# Editing a nanobody against a tRNA-binding domain

The surface this nanobody covers is built from β-strands, flanked by loops and a short helix. It offers small nonpolar side chains, exposed backbone and scattered acidic groups. It belongs to a tRNA-binding domain-containing protein from an Acidobacteriota bacterium. Every structure and outcome here comes from computation, and no affinity has been measured.

Target sequence: MEIELRTATIVTAERVPETDRLMRLEVDTGSEMRQLVAGIAGSYEADELPGLKITVVANLQPATIRGVESNGMVLAANTDDGPVLVTFAKDVPNGARVR

Starting nanobody: QVQLQESGGGLVQAGGSLRLSCAASGNIFLILSSGWYRQAPGKERELVAGIYRNGRETYADSVKGRFTISRDNAKNTVYLQMNSLKPEDTAVYYCAVIAKLSSGSTKWERYWGQGTQVTVSS

Modelled complex:
Amino acid sequence: MEIELRTATIVTAERVPETDRLMRLEVDTGSEMRQLVAGIAGSYEADELPGLKITVVANLQPATIRGVESNGMVLAANTDDGPVLVTFAKDVPNGARVR
Amino acid sequence: QVQLQESGGGLVQAGGSLRLSCAASGNIFLILSSGWYRQAPGKERELVAGIYRNGRETYADSVKGRFTISRDNAKNTVYLQMNSLKPEDTAVYYCAVIAKLSSGSTKWERYWGQGTQVTVSS
Repeated sequence: MEIELRTATIVTAERVPETDRLMRLEVDTGSEMRQLVAGIAGSYEADELPGLKITVVANLQPATIRGVESNGMVLAANTDDGPVLVTFAKDVPNGARVR
Repeated sequence: QVQLQESGGGLVQAGGSLRLSCAASGNIFLILSSGWYRQAPGKERELVAGIYRNGRETYADSVKGRFTISRDNAKNTVYLQMNSLKPEDTAVYYCAVIAKLSSGSTKWERYWGQGTQVTVSS
């Protein structure tokens, strides 16, 4: 399977109700806004996420997680202190291919 | 419907300053982000600066340290202070917002202004 990775920016974030770890994100992929669900709430508060540049897997089938539709996956490094979002050392436009 | 009113563009000498303003009006339930884009002749439109609800500011590398985005939430207005202008900054500058028009809206939409010309002479 060919995985399509693209840059995106988080526009909104909120915790998924009745979960400790799930964050619902609306992200700007350059061409469209997408809703994603990510297990990053253990490492991030919702109010710090808007404006952060992230890497998304853009070509996954939609999934439903705890009743919330997710149209992709956010990349994070797993660490002993929890997940850490993958970002970029320099400014990048939204929707760029990541290889 | 959202209206974005840009102002402040014009002709300025290299090294000079301009301040752009963009006032949003219309049936707006919530503004999620506001930003400035620019497009020079023969080039693609690029993001220059953005500001999000949490106050985070983002900048293109080419303008960091020279441009500052800010907003006045009471007036639904976003500003771009452009200092140390260079001829390479010459472009049409567009205001954009990502907004929700009602509590029942299913998607956030991006809205654009009509653009204001900035010309920096050497």

Residues are numbered sequentially along each chain, without an antibody numbering scheme, and all edits are in the binder.

In the starting model, the binder's CDR1 rests on target Thr12. CDR2 covers the target around Val11, Pro50 and Gly51, while CDR3 reaches target Glu26, Asp28 and Met33. The binder's framework meets target Asp91. Each mutant is made from, and compared with, the best design so far.

## p.Leu32Tyr + p.Tyr52Leu

Our calculations indicate that p.Leu32Tyr + p.Tyr52Leu strongly disfavors complex formation. In the starting design, Leu32 in CDR1 rests on target Thr12, and Tyr52 in CDR2 lies across target Thr9, Val11, Pro50 and Gly51. The mutant cannot be placed reliably, so its contacts are unknown. Leucine may cover that patch less well than a flat ring, or tyrosine may crowd position 32.

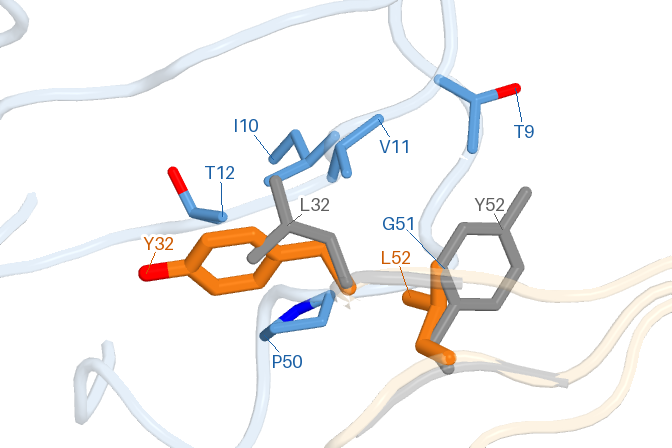
Edits p.Leu32Tyr + p.Tyr52Leu laid onto the earlier pose near target Val11, Thr12 and Pro50, with old side chains gray, new ones orange and target residues blue. In every panel, a dashed line is a polar contact in that particular model; only those that persist from model to model count as bonds in the text.

## p.Tyr52Trp + p.Ile98Lys

Against the starting design, p.Tyr52Trp + p.Ile98Lys is predicted to bind far more weakly. No dependable complex emerges. Tryptophan keeps a ring at position 52 but may be too wide. Ile98 in CDR3 normally nestles against target Val11 and Met33, nonpolar neighbors that would do little to offset a lysine's charge.

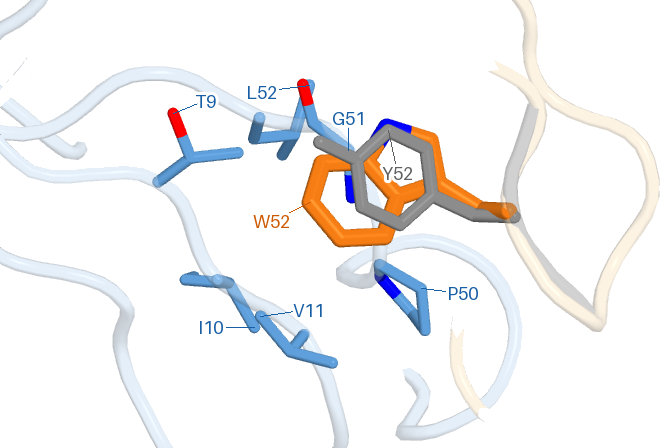
Edit p.Tyr52Trp overlaid on the earlier pose beside target Thr9, Val11, Pro50 and Gly51.

## p.Arg56Tyr + p.Trp108Ile

The mutant p.Arg56Tyr + p.Trp108Ile is classed as strongly affinity-reducing in the prediction. Arg56 in CDR2 hydrogen-bonds to the backbone of target Glu48 and Pro50, and Trp108 in CDR3 leans on target Glu26 and Met33. The new binding mode is unresolved, but tyrosine has fewer hydrogen-bond donors than arginine, and isoleucine much less surface than tryptophan.

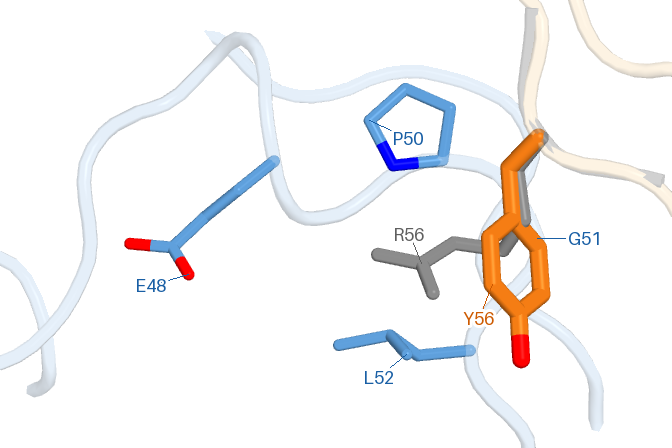
Edit p.Arg56Tyr superimposed on the earlier pose near target Glu48, Pro50, Gly51 and Leu52.

## p.Arg56Tyr + p.Tyr59Phe

With p.Arg56Tyr + p.Tyr59Phe, the modelled binder is likely much looser than the starting design. Its position on the target is again uncertain, even with Trp108 retained. Tyr59 in CDR2 only grazes target Asp91 and loses just a hydroxyl, so suspicion falls mainly on the removal of Arg56 and its backbone hydrogen bonds.

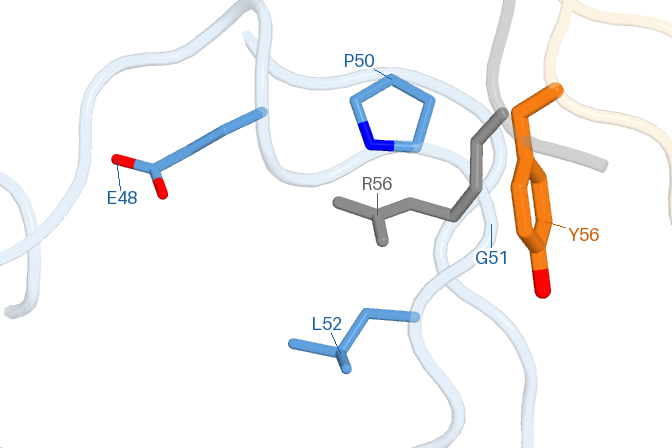
Edit p.Arg56Tyr with target Glu48, Pro50, Gly51 and Leu52.

## p.Leu32Arg + p.Tyr59Phe

The calculations suggest that p.Leu32Arg + p.Tyr59Phe heavily disfavors binding. They yield no trustworthy arrangement of the chains. A long, charged arginine may be a poor substitute for the compact leucine against target Thr12. However, p.Tyr59Phe also appears in the previous mutant and cannot be cleared.

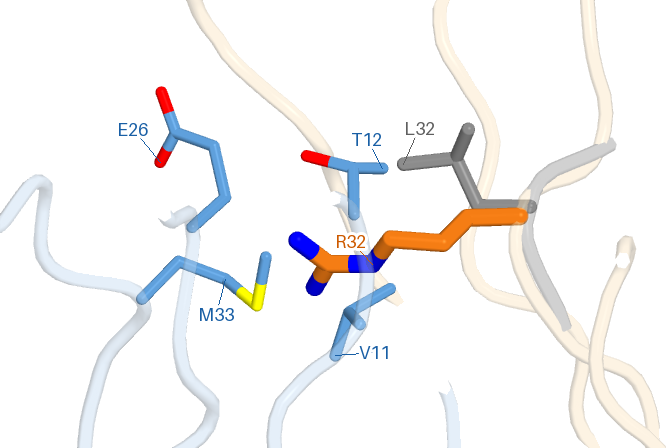
Edit p.Leu32Arg laid onto the earlier pose near target Val11, Thr12, Glu26 and Met33.

## p.Tyr52Lys + p.Tyr59Ile

Set beside the starting design, p.Tyr52Lys + p.Tyr59Ile has far weaker predicted binding. The model cannot settle on a complex. Lysine replaces the ring over target Val11 and Pro50 with a flexible, charged chain, plausibly a greater disturbance than losing the light touch of Tyr59 on target Asp91.

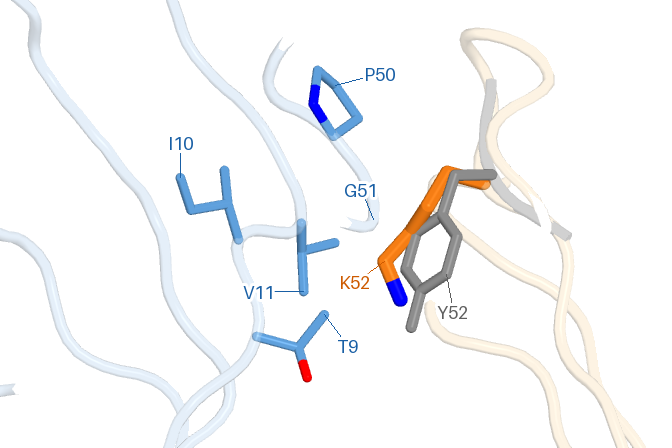
Edit p.Tyr52Lys overlaid on the earlier pose beside target Thr9, Val11, Pro50 and Gly51.

## p.Tyr52Ser + p.Arg56Ser

For p.Tyr52Ser + p.Arg56Ser, the computed verdict is a large loss of affinity. Both original side chains press against the target around Gly51. Serine is probably too short to replace either the ring's packing or the arginine's reach to the backbone, although the mutant gives no reliable structure in which to check.

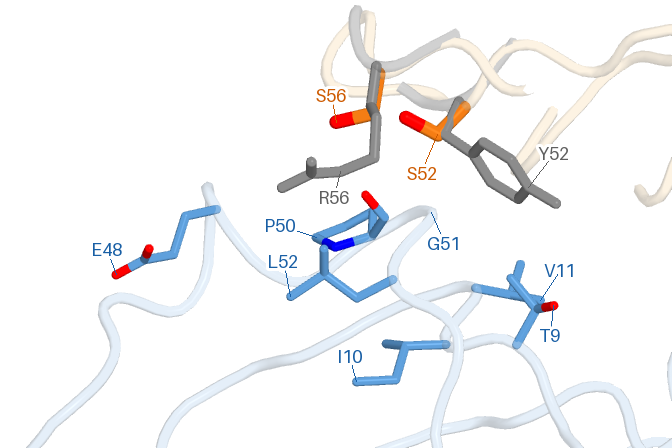
Edits p.Tyr52Ser + p.Arg56Ser superimposed on the earlier pose near target Val11, Glu48, Pro50 and Gly51.

## p.Tyr52Thr + p.Thr58Asp

The p.Tyr52Thr + p.Thr58Asp mutant is expected to hold the target much more loosely. Its docking remains undetermined. Threonine probably leaves much of the patch under Tyr52 uncovered. Thr58 in CDR2 just brushes target Gly51, and aspartate there adds negative charge near an already acidic surface.

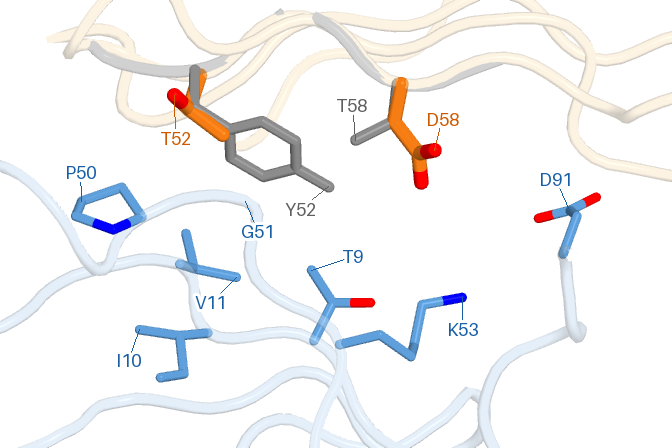
Edits p.Tyr52Thr + p.Thr58Asp laid onto the earlier pose near target Val11, Gly51, Lys53 and Asp91.

## p.Tyr52His + p.Ile98Val

Our calculations indicate that p.Tyr52His + p.Ile98Val sharply disfavors the complex. These modest-looking edits leave no credible pose. Histidine is smaller and more polar than tyrosine, and valine trims a carbon from the side chain facing target Val11 and Met33. Together they may thin the nonpolar packing too much.

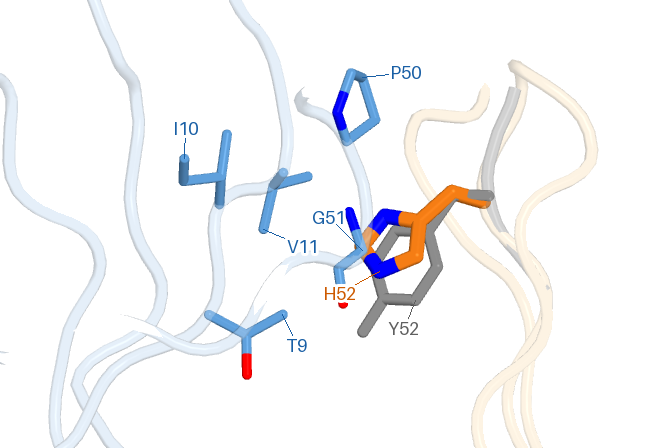
Edit p.Tyr52His overlaid on the earlier pose beside target Thr9, Val11, Pro50 and Gly51.

## p.Asn54Asp + p.Arg110Trp

Relative to the starting design, p.Asn54Asp + p.Arg110Trp is predicted to bind far less tightly. Asn54 in CDR2 hydrogen-bonds to the backbone of target Asp47 and Pro50, while Arg110 in CDR3 forms a salt bridge with target Asp28. The mutant's geometry is uncertain, but aspartate's side chain cannot ordinarily donate hydrogen bonds, and tryptophan has no charge to pair.

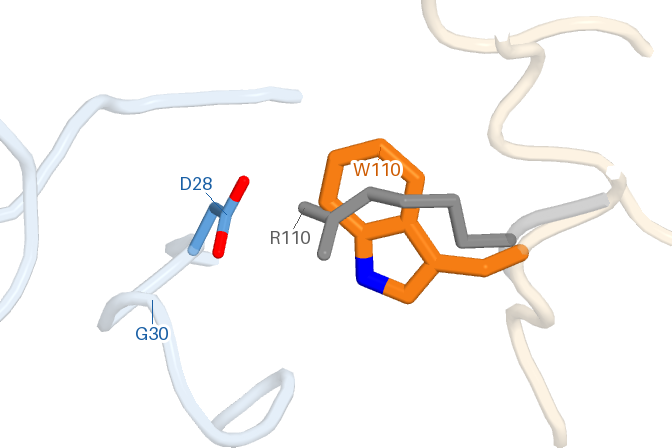
Edit p.Arg110Trp superimposed on the earlier pose near target Asp28 and Gly30.

## p.Asn54Arg + p.Thr58Asn

The prediction classes p.Asn54Arg + p.Thr58Asn as affinity-reducing. The drop is less severe than the preceding ones, though the placement is still unreliable. Arginine can donate hydrogen bonds, yet may overshoot the backbone that Asn54 reaches at target Asp47 and Pro50. Any effect of asparagine at position 58, near target Gly51, cannot be separated out.

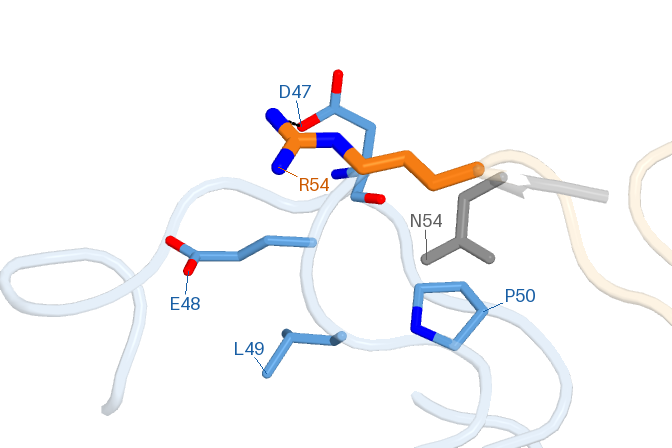
Edit p.Asn54Arg with target Asp47, Glu48, Leu49 and Pro50.

## p.Asn54Lys + p.Arg56Tyr

With p.Asn54Lys + p.Arg56Tyr, modelled binding is much looser, and the starting design remains the best design so far. No convincing complex forms. Both side chains that hydrogen-bond to the target backbone from Asp47 to Pro50 are replaced. Lysine might seem suited to this acidic stretch, but precise backbone contacts may matter more than charge.

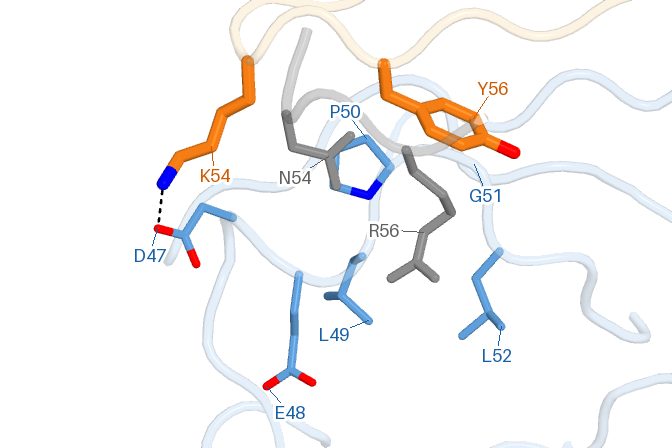
Edits p.Asn54Lys + p.Arg56Tyr with target Asp47, Glu48, Pro50 and Gly51.

## p.Tyr52Phe + p.Thr58Ile

The calculations indicate that p.Tyr52Phe + p.Thr58Ile favors complex formation, and it becomes the best design so far. Phe52 covers target Thr9, Val11, Pro50 and Gly51 just as tyrosine does, and Ile58, like threonine, skims target Gly51. Each edit removes a hydroxyl, which may lower the cost of shedding water on binding. The contacts do not show which edit matters more.

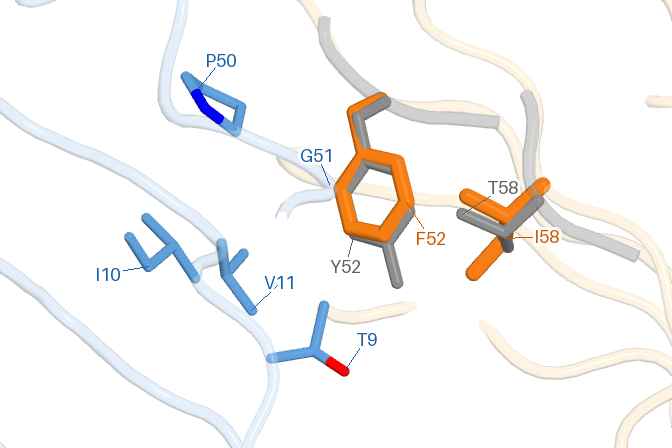
Edits p.Tyr52Phe + p.Thr58Ile with target Thr9, Val11, Pro50 and Gly51.

## p.Ile98Leu + p.Arg110Leu

Compared with the best design so far, p.Ile98Leu + p.Arg110Leu has far weaker predicted binding. It cannot be docked with any certainty. In the parent design, Arg110 pairs with target Asp28 and hydrogen-bonds to the backbone of target Gly30, and a leucine side chain can do neither. At position 98, leucine stays nonpolar but presents a different shape to target Val11 and Met33.

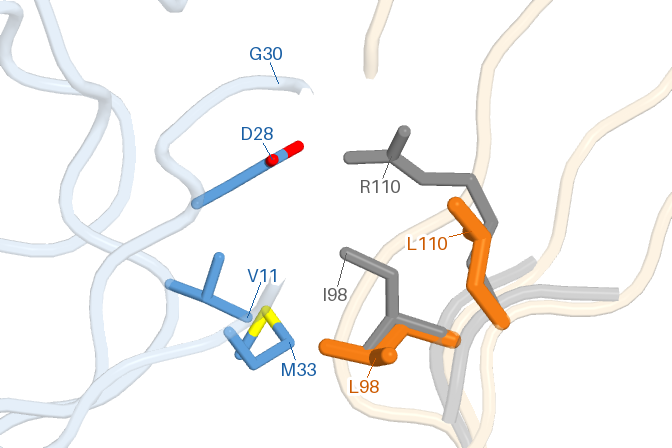
Edits p.Ile98Leu + p.Arg110Leu laid onto the earlier pose near target Val11, Asp28, Gly30 and Met33.

## p.Phe52Tyr + p.Ala99Leu

The mutant p.Phe52Tyr + p.Ala99Leu is computed to be affinity-reducing and is set aside. The restored tyrosine keeps target Val11, Pro50 and Gly51 but no longer packs against Thr9. Position 99 in CDR3 has no lasting target contact with either side chain. This fits a preference for phenylalanine at 52, although Leu99 could act indirectly through the loop.

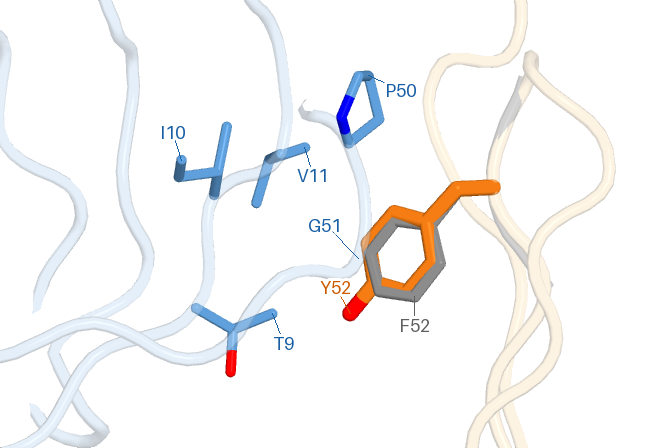
Edit p.Phe52Tyr with target Thr9, Val11, Pro50 and Gly51.

## p.Ala99Gln + p.Lys100Arg

With p.Ala99Gln + p.Lys100Arg, the modelled binder is likely tighter, and both edits are carried forward. Lys100 in CDR3 has no persistent partner, whereas Arg100 forms a salt bridge with target Glu26, despite nearing the like-charged target Arg24. Arginine's broad guanidinium group pairs well with a carboxylate. Gln99 stays clear of the target, so the bridge is a plausible, though not isolated, cause.

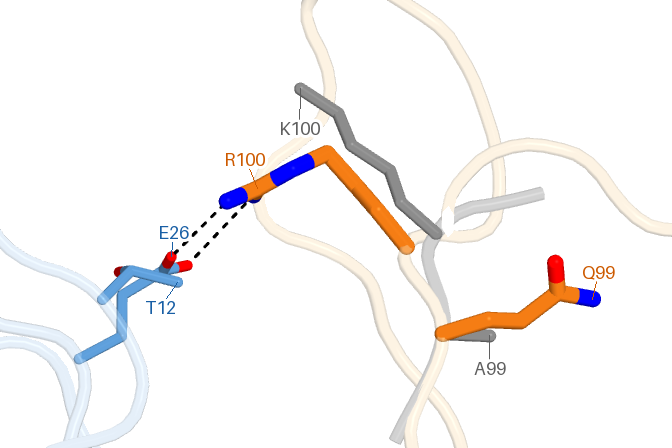
Edits p.Ala99Gln + p.Lys100Arg with target Thr12 and Glu26.

## p.Ser103Gly + p.Thr106Ser

Our calculations indicate that p.Ser103Gly + p.Thr106Ser favors the complex, making it the best design so far. Position 103 in CDR3 stays off the target, and Ser106 gives up threonine's faint contact with target Glu26 and Gln35. Binder Asn54 also loses its hydrogen bond to target Pro50. These contacts do not explain the gain; smaller residues may let the loop settle more easily.

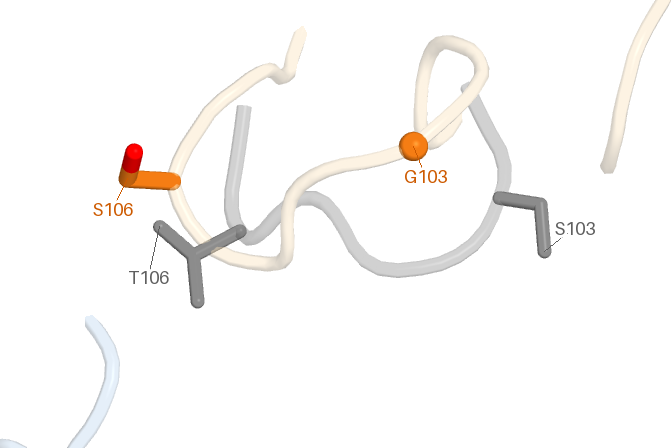
Edits p.Ser103Gly + p.Thr106Ser with the old binder laid onto the new pose and no target residue close enough to draw.

## p.Leu30Ile + p.Leu101Ser

Against the best design so far, p.Leu30Ile + p.Leu101Ser is predicted to bind more weakly and is dropped. Neither position 30 in CDR1 nor 101 in CDR3 holds a contact with the target, before or after. Elsewhere, binder Asn54 regains its bond to target Pro50, while Trp108 loses its packing against target Arg34. The leucines may help support the loops' shape.

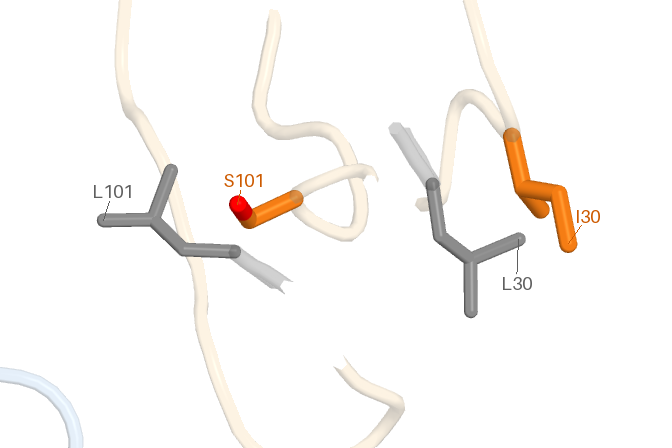
Edits p.Leu30Ile + p.Leu101Ser, with no target residue near enough to draw.

## p.Tyr59Val + p.Ser106Tyr

The prediction classes p.Tyr59Val + p.Ser106Tyr as affinity-enhancing, and both edits are kept. Position 59 has no sustained target contact in either design, while Tyr106 reaches just far enough to brush target Gln35. Binder Arg56 gains packing against target Glu48 and Pro50. A subtle reseating of CDR2 may contribute, but neither edit can be credited alone.

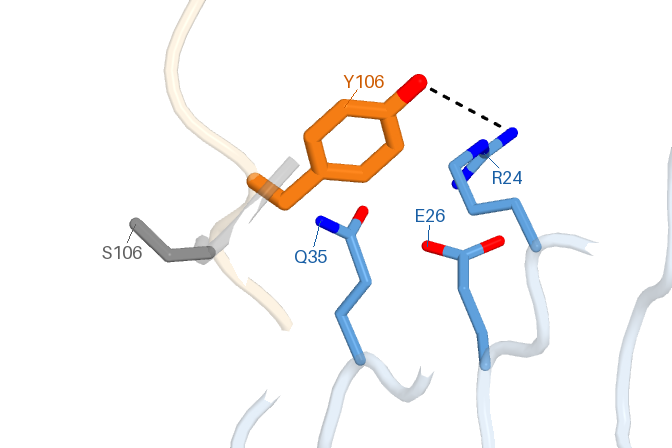
Edit p.Ser106Tyr with target Arg24, Glu26 and Gln35.

## The resulting design

The best design overall carries p.Tyr52Phe + p.Thr58Ile + p.Tyr59Val + p.Ala99Gln + p.Lys100Arg + p.Ser103Gly + p.Thr106Tyr. Its predicted binding is far better than that of the starting design, and its interface is modelled with confidence.

Final nanobody: QVQLQESGGGLVQAGGSLRLSCAASGNIFLILSSGWYRQAPGKERELVAGIFRNGREIVADSVKGRFTISRDNAKNTVYLQMNSLKPEDTAVYYCAVIQRLSGGSYKWERYWGQGTQVTVSS

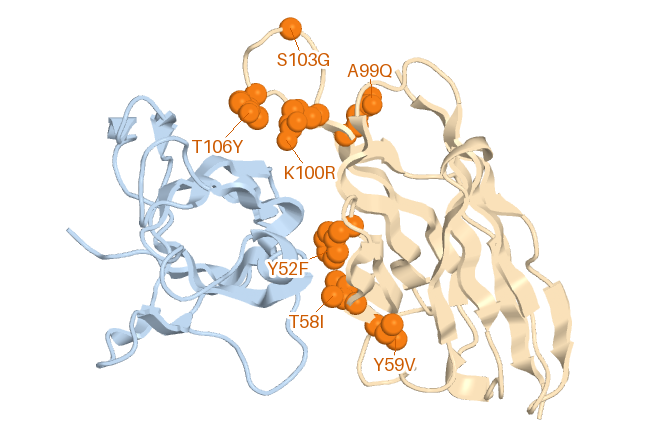
The whole final complex, with the target pale blue, the binder pale orange and side chains that differ from the start as orange spheres.

## What this target wants from a binder

Because every mutant combines edits, these preferences are inferences. In CDR2, the predictions favor phenylalanine at 52, lying flat across target Thr9, Val11, Pro50 and Gly51, with nonpolar Ile58 beside it on Gly51. They also favor keeping donors of the right length: Asn54 for the backbone of target Asp47, and Arg56 for that of Glu48 and Pro50.

In CDR3, the favored design places Arg100 against target Glu26 and Arg110 against target Asp28. Ile98 packs against target Asp28 and Met33, while the broad ring of Trp108 covers target Glu26, Met33, Arg34 and Gln35 and hydrogen-bonds to Glu26. Leu32 in CDR1 supplies compact packing on target Val11 and Thr12. Framework Asp61 meets target Asp91 despite their like charges, a contact no mutant tests.

The predictions argue against small, charged, aliphatic or oversized replacements for the ring at 52, and against giving up Asn54, Arg56 or Arg110. Mutants that alter Leu32, Ile98 or Trp108 also fare poorly. They favor preserving that core, removing hydroxyls near the target's Pro50 and Gly51, and tuning peripheral positions such as 59, 99, 100, 103 and 106, bearing in mind that even residues away from the target can shift predicted binding either way.